# Mutations at the interface of an antibody Fv and an ester cyclase

The target is an ester cyclase from Chloroflexota, or possibly one domain of it. Its binding site consists mainly of loops and a helical stretch, where hydrophobic side chains lie among acidic ones.

Target sequence: MSSDVNAAVVRRYVEGIWNQGLFDIAGDLIAPDHVRHDPLLENDIVGIDAVLNQVSALRTALPDLHFEALIYPGEDEFVTRRWTMTGTHRGEWMGFAPTGTKIVNTGMALSRFEVGKIAEEWIQRDDIGLLRQLEERQGVS

Starting antibody Fv: VH: QVQLVQSGAEVKKPGASVKVSCKAFGYNFTRGAIHWVRQAPGQGLEWVGWIVIQVGYTRYAQKFQGRVTMTRDTSISTAYMELSRLRSDDTAVYYCARFLLGGSLRFLSWGQGTMVTVSS VL: DIQMTQSPSSVSASVGDRVTIACQASQYIDNYLNWYQQRPGKAPQLLIYKASTLHSGVPSRFSGSGSGTDFTLTINSLQPEDFATYYCQQGYRFPVTFGGGTKLEIK

Predicted complex (target, then binder):
Amino acid sequence: MSSDVNAAVVRRYVEGIWNQGLFDIAGDLIAPDHVRHDPLLENDIVGIDAVLNQVSALRTALPDLHFEALIYPGEDEFVTRRWTMTGTHRGEWMGFAPTGTKIVNTGMALSRFEVGKIAEEWIQRDDIGLLRQLEERQGVS
Amino acid sequence: QVQLVQSGAEVKKPGASVKVSCKAFGYNFTRGAIHWVRQAPGQGLEWVGWIVIQVGYTRYAQKFQGRVTMTRDTSISTAYMELSRLRSDDTAVYYCARFLLGGSLRFLSWGQGTMVTVSS
Amino acid sequence: DIQMTQSPSSVSASVGDRVTIACQASQYIDNYLNWYQQRPGKAPQLLIYKASTLHSGVPSRFSGSGSGTDFTLTINSLQPEDFATYYCQQGYRFPVTFGGGTKLEIK
């Protein structure tokens, strides 16, 4: 698969799964044995169902969740993206009770493809910035 | 089995510093947080602060701000709390407590406590 | 800061009794209220979180209830090993705060 085709899959993944919660397209985009590496989480997220559970949890905590992503085709089977995430903290998240805080968080991901599907991801985000926003009293709810 | 093992009791003079260690066993130390809570003799529990291990983010209770530093060494799965300019009213048992960054804030596992006595 | 007030400060009861301990928050905390047991000379141990959910391994004679500002820990059929001090703790806002404790003495 060319990197441009794989980048289109990443675009559908971000917009369809994360931004819109269209979980019925997940099998077209994500490999069955998918692994998502997130350094802040206790364990790697393994399999399609585990990824969708993470998406569902985040969308519940941030009902107005939105990712704006810039997607860069890489060499061979890799695609990178950098993203800005916005949302309002309305549900339990990261050990915090709902704060009503408007969240703006940034990060990057590296996606590795197998047979036109996302098989493995490495996530790096501004965790310190996120924790500061959740602990600060910004925007009265 | 999750276990937090703290350093031994310390006797200090006013104005000195103390550094208490908390070594973690039985879970992925880098993927969680450590809270520090103290208990003066015959008294209740008082939160001192916390550290998110992976990134080193800290927050301290206001009364300790400027006197406490929380750190960690992930290579030996150990968290530290250092309290400076000790006063007699800092005499307490100091506990470390484990928090996982999932679900609601609660203290899942506690160290055995470290008695710090401040006397002239 | 959210103040947590426990009552009573101490209670004496017999094996088999039902004991109720109250905890009140100075402001709304939804159900972000935890209960801990501290046996003499030991570290606290989590009993209940989110007001009413039993922590793994906690006997079913313990139960919690309440939301908003008023919370209750109930121990049904008190056992000798339940001699301890009980603390409530809010996890709604930083700084984390605890109640003053309730000492349970068993005759």

H: and L: mark the binder's heavy and light chains, and residues without a prefix belong to the target. Numbering is sequential along each chain. Every structure and binding outcome described here is computed rather than measured.

## H:Val55Met + H:Ser104Tyr

In the starting design, H:Val55 in CDR-H2 rests against target Ile128, and the backbone of H:Ser104 in CDR-H3 hydrogen-bonds to Glu92. The mutations are predicted to destabilize the complex greatly. No reliable binding pose emerges; either larger side chain may crowd the interface.

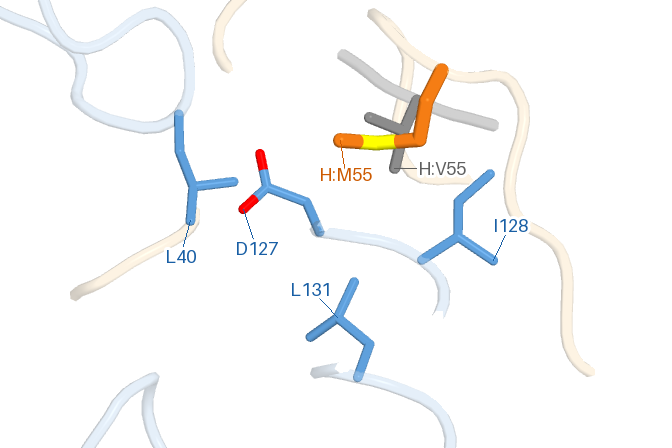
H:Val55Met near target Asp127, Ile128 and Leu131, with the old side chain gray, the new one orange and target residues blue. Dashes in these pictures mark polar contacts in a single prediction; the text follows the consensus of the predictions, so the two can differ.

## L:Tyr32Gly + L:Phe94Tyr

L:Tyr32 in CDR-L1 hydrogen-bonds to Glu92 and contacts Ala97 and Pro98, while L:Phe94 in CDR-L3 meets Phe96 and Glu135. Strong destabilization is predicted. The binder cannot be placed confidently, plausibly because glycine removes the whole L:Tyr32 side chain, though either mutation could contribute.

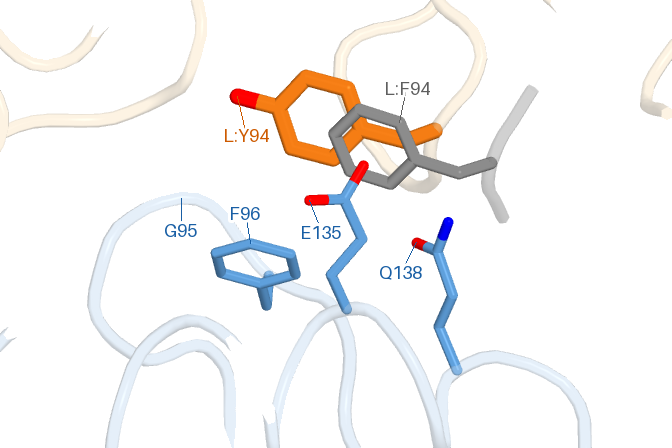
L:Phe94Tyr beside target Phe96, Glu135 and Gln138.

## H:Val52Pro + H:Tyr57Ile

Both CDR-H2 residues touch the target helix at Leu131, and H:Tyr57 also contacts Arg132 and hydrogen-bonds to Glu135. This variant is predicted to destabilize the complex severely. Its pose is uncertain, but proline may distort the loop, and isoleucine lacks tyrosine's hydroxyl.

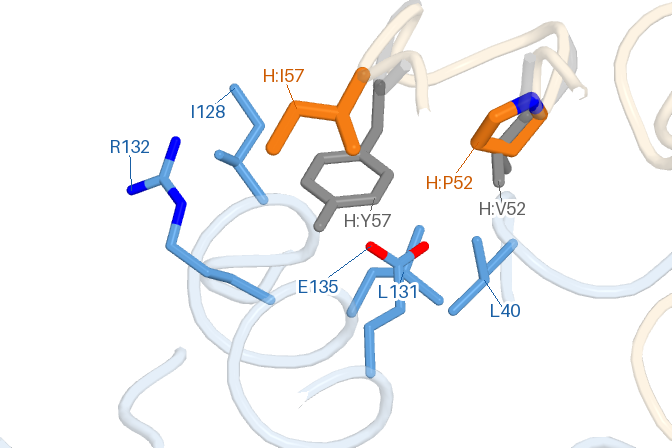
H:Val52Pro + H:Tyr57Ile near target Leu131, Arg132 and Glu135.

## H:Leu101Gln + H:Leu105Lys

Within CDR-H3, H:Leu101 lies against Leu40, and H:Leu105 shares a backbone hydrogen bond with Gly95. The prediction is a much less stable complex. No dependable pose results, perhaps because polar side chains suit this hydrophobic patch poorly.

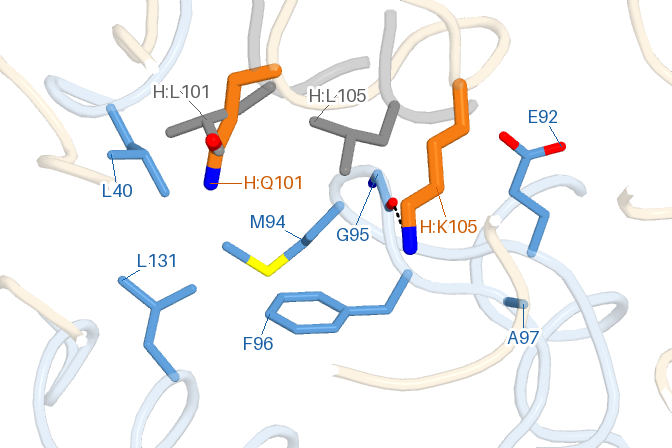
H:Leu101Gln + H:Leu105Lys among target Leu40, Met94, Gly95 and Phe96.

## H:Tyr57Ala + L:Phe94Val

These aromatic residues both touch Glu135, with H:Tyr57 also covering Leu131 and Arg132, and L:Phe94 meeting Phe96. Replacing them is predicted to destabilize the complex greatly, so the starting Fv remains the working design. The new contacts are uncertain; the smaller side chains probably leave gaps.

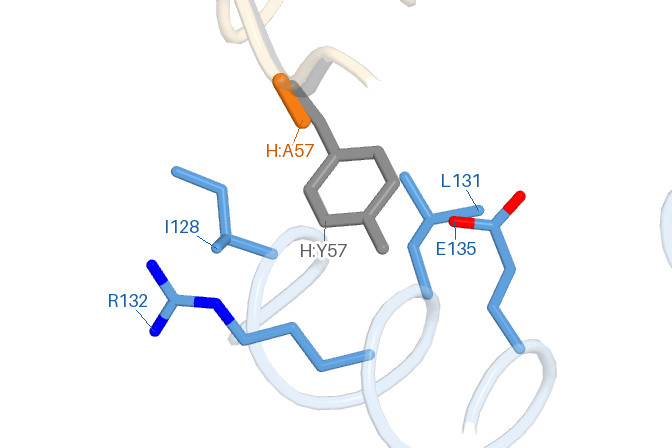
H:Tyr57Ala, superimposed on the earlier design's pose, near target Leu131, Arg132 and Glu135.

## H:Gln54Arg + L:Phe94Arg

H:Gln54 in CDR-H2 touches Pro39, and L:Phe94 sits against Phe96 and Glu135. The pair is predicted to stabilize the complex and enters the working design.

H:Arg54 keeps the Pro39 contact and adds a hydrogen bond to Gln124. L:Arg94 still meets Phe96, forms a salt bridge with Glu135, and hydrogen-bonds to the Gly95 backbone and, through its own backbone, to Gln138. Arginine probably fits because its long stem preserves packing while its tip complements the acidic surface, although neither mutation is tested alone.

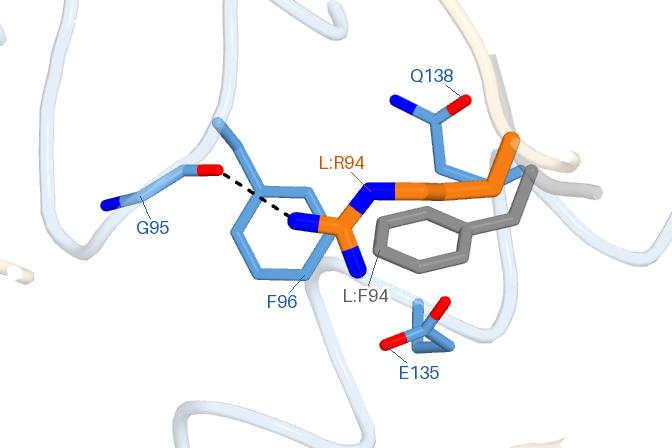
L:Phe94Arg with target Gly95, Phe96, Glu135 and Gln138.

## H:Leu100Pro + L:Arg94Trp

H:Leu100 in CDR-H3 contacts Glu42, while L:Arg94 engages Gly95, Phe96, Glu135 and Gln138. Predicted to destabilize the complex, this variant is set aside. Proline retains the Glu42 contact, and tryptophan still reaches Phe96 and Gln138. The likelier cost is losing arginine's salt bridge to Glu135 and hydrogen bond to Gly95, even though H:Arg59 now pairs with Glu135.

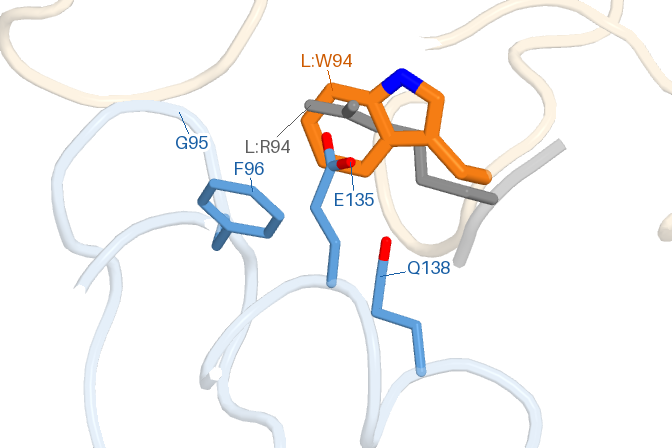
L:Arg94Trp beside target Gly95, Phe96, Glu135 and Gln138.

## H:Arg31Asn + H:Val52Leu + H:Phe99Met

H:Arg31 in CDR-H1 lies along Pro39, Leu41 and Glu42 and forms a salt bridge with Asp44. H:Val52 touches Leu131, and H:Phe99 in CDR-H3 touches Gly95. Together the mutations are predicted to destabilize the complex greatly.

Asparagine hydrogen-bonds to the Pro39 and Leu41 backbone but forfeits the salt bridge. Leucine meets Leu40 instead of Leu131, while methionine stays on Gly95. Lost charge pairing and shifted packing may both matter.

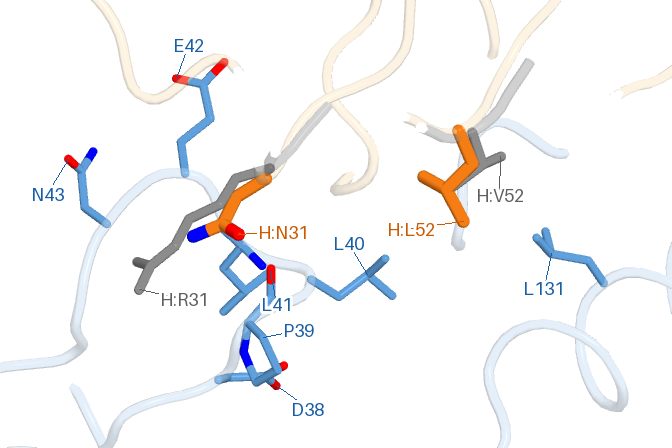
H:Arg31Asn + H:Val52Leu near target Pro39, Leu40, Leu41 and Leu131.

## H:Arg54Lys + L:Asp30Ser

H:Arg54 contacts Pro39 and hydrogen-bonds to Gln124; L:Asp30 in CDR-L1 has no consistent target contact. Predicted stability is essentially unchanged, and the working design stands. Lysine keeps the Pro39 contact without the hydrogen bond, suggesting that this bond is dispensable when a long, positive side chain remains.

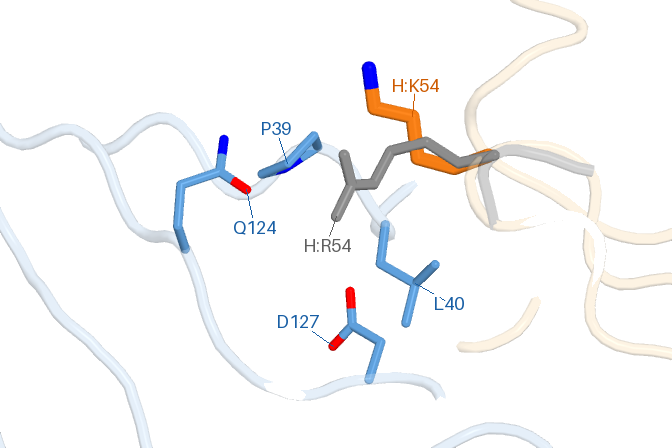
H:Arg54Lys with target Pro39, Gln124 and Asp127.

## H:Ala33Ser + H:Leu100Pro + H:Leu108Pro

H:Leu100 touches Glu42, whereas H:Ala33 in CDR-H1 and H:Leu108 in CDR-H3 make no persistent target contact. This combination is predicted to stabilize the complex and is carried forward.

Contacts at the mutated positions are unchanged. Elsewhere, H:Arg31 gains a hydrogen bond to the Leu41 backbone, H:Trp50 packs against Glu135 and H:Val55 reaches Asp127, while CDR-H3 loses some contact with Met94, Gly95 and Phe96. These exchanges do not clearly explain the gain, which may reflect altered loop shape.

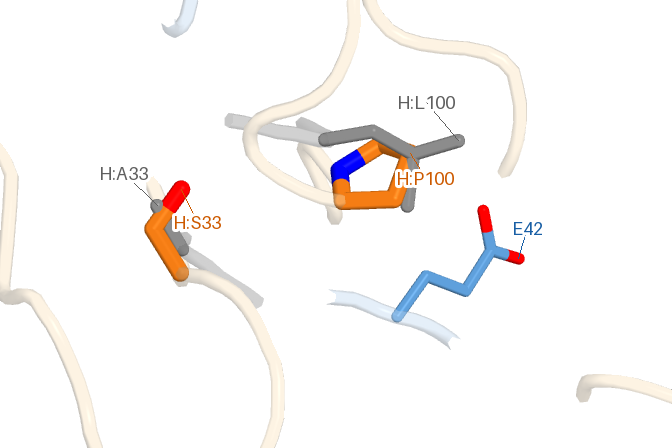
H:Ala33Ser + H:Leu100Pro shown with target Glu42.

## H:Val55Trp + L:Arg93Gln

H:Val55 sits against Asp127 and Ile128, while L:Arg93 in CDR-L3 hydrogen-bonds to the Pro98 backbone and touches Gln138. A large destabilization is predicted. Tryptophan adds a hydrogen bond to Asp127, but H:Arg54 loses its salt bridge to that residue, and L:Gln93 disengages from the target. Either loss could outweigh the new bond.

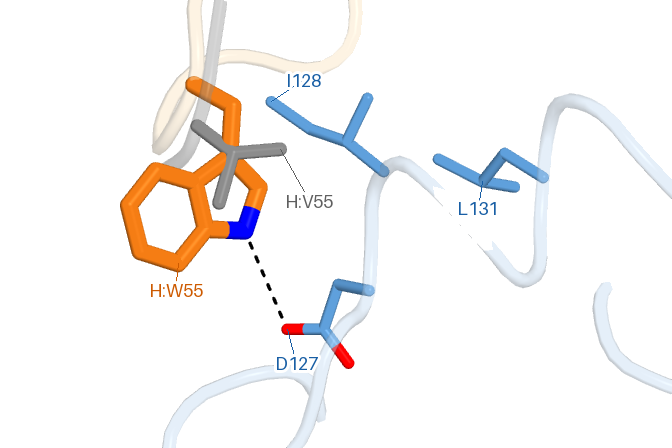
H:Val55Trp beside target Asp127, Ile128 and Leu131.

## H:Trp50Leu + H:Gly103Asp + H:Leu105Arg

H:Trp50 in CDR-H2 contacts Phe96 and hydrogen-bonds to Glu135. In CDR-H3, H:Gly103 shares a backbone hydrogen bond with Gly95, which H:Leu105 also touches. The variant is predicted to destabilize the complex severely. Without a trustworthy pose, the cause remains open: removing the indole or placing charges beside Gly95 could each disrupt packing.

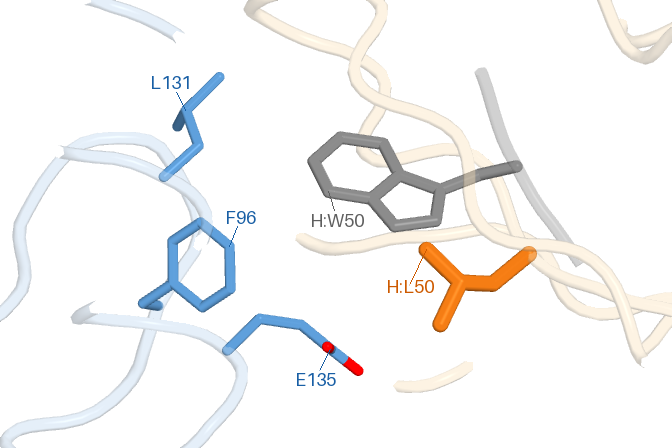
H:Trp50Leu near target Phe96, Leu131 and Glu135.

## L:Arg93His + L:Arg94Glu

L:Arg93 engages Pro98 and Gln138, and L:Arg94 links Gly95, Phe96 and Glu135. These mutations are predicted to destabilize the complex and are not retained. Histidine only grazes Gln138. Glutamate contacts Gln138 but brings a negative charge close to Glu135, probably replacing attraction with repulsion.

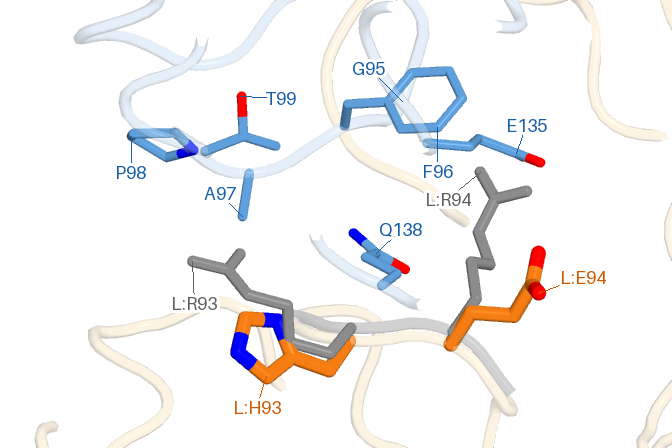
L:Arg93His + L:Arg94Glu among target Phe96, Pro98, Glu135 and Gln138.

## H:Gly32Ser + L:Gly91Ile

H:Gly32 in CDR-H1 only brushes Leu40, and L:Gly91 in CDR-L3 lightly touches Gly95 and Ala97. The variant is predicted to stabilize the complex and becomes the working design.

Serine hydrogen-bonds to Glu42, which H:Tyr27 and H:Asn28 now also contact, and H:Arg31 gains a hydrogen bond to the Asp38 backbone. Isoleucine makes only marginal contact with Ala97. A closer fit of CDR-H1 is a plausible explanation, although the mutations' effects cannot be separated.

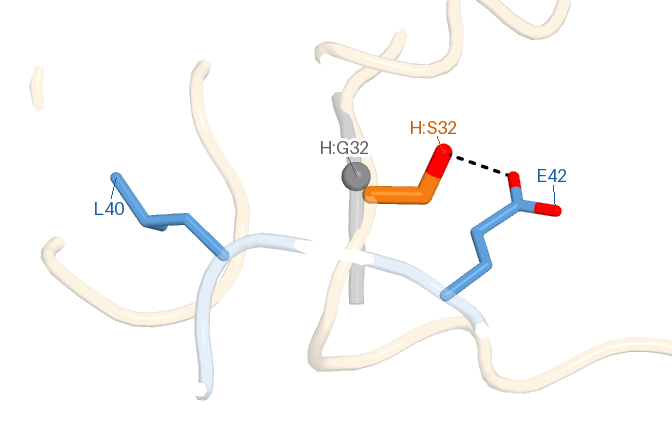
H:Gly32Ser with target Leu40 and Glu42.

## The resulting design and the target's preferences

The best design carries H:Gly32Ser + H:Ala33Ser + H:Gln54Arg + H:Leu100Pro + H:Leu108Pro + L:Gly91Ile + L:Phe94Arg. Its interface is modelled with confidence, and its complex is predicted to be far more stable than the starting one.

Final sequence: VH: QVQLVQSGAEVKKPGASVKVSCKAFGYNFTRSSIHWVRQAPGQGLEWVGWIVIRVGYTRYAQKFQGRVTMTRDTSISTAYMELSRLRSDDTAVYYCARFPLGGSLRFPSWGQGTMVTVSS VL: DIQMTQSPSSVSASVGDRVTIACQASQYIDNYLNWYQQRPGKAPQLLIYKASTLHSGVPSRFSGSGSGTDFTLTINSLQPEDFATYYCQQIYRRPVTFGGGTKLEIK

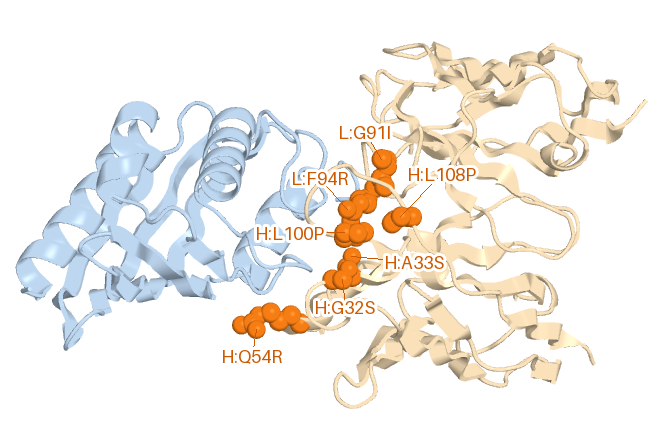
The whole final complex, with the target pale blue, the binder pale orange and side chains that differ from the start as orange spheres.

The predictions favor long, positive side chains facing the target's acidic residues: H:Arg31 at Asp44, H:Arg54 at Asp127, L:Lys50 at Glu92 and L:Arg94 at Glu135. Lysine appears acceptable in place of H:Arg54. They also favor designs with a small hydrogen-bonding residue, H:Ser32, beside Glu42, and with L:Arg93 reaching the Pro98 backbone.

Aromatic and aliphatic residues supply the packing. H:Trp50 and H:Tyr57 combine ring contacts with hydrogen bonds to Glu135, as L:Tyr32 does with Glu92. The compact H:Val52 and H:Val55 fit the helix at Leu131 and Ile128, while H:Leu101 and H:Leu105 cover Leu40 and the loop around Gly95.

The predictions disfavor variants that shrink those aromatics, enlarge those valines, make those leucines polar, remove the charge of H:Arg31 or place an acid beside Glu135. Because every variant combines mutations, each preference at a single position remains an inference.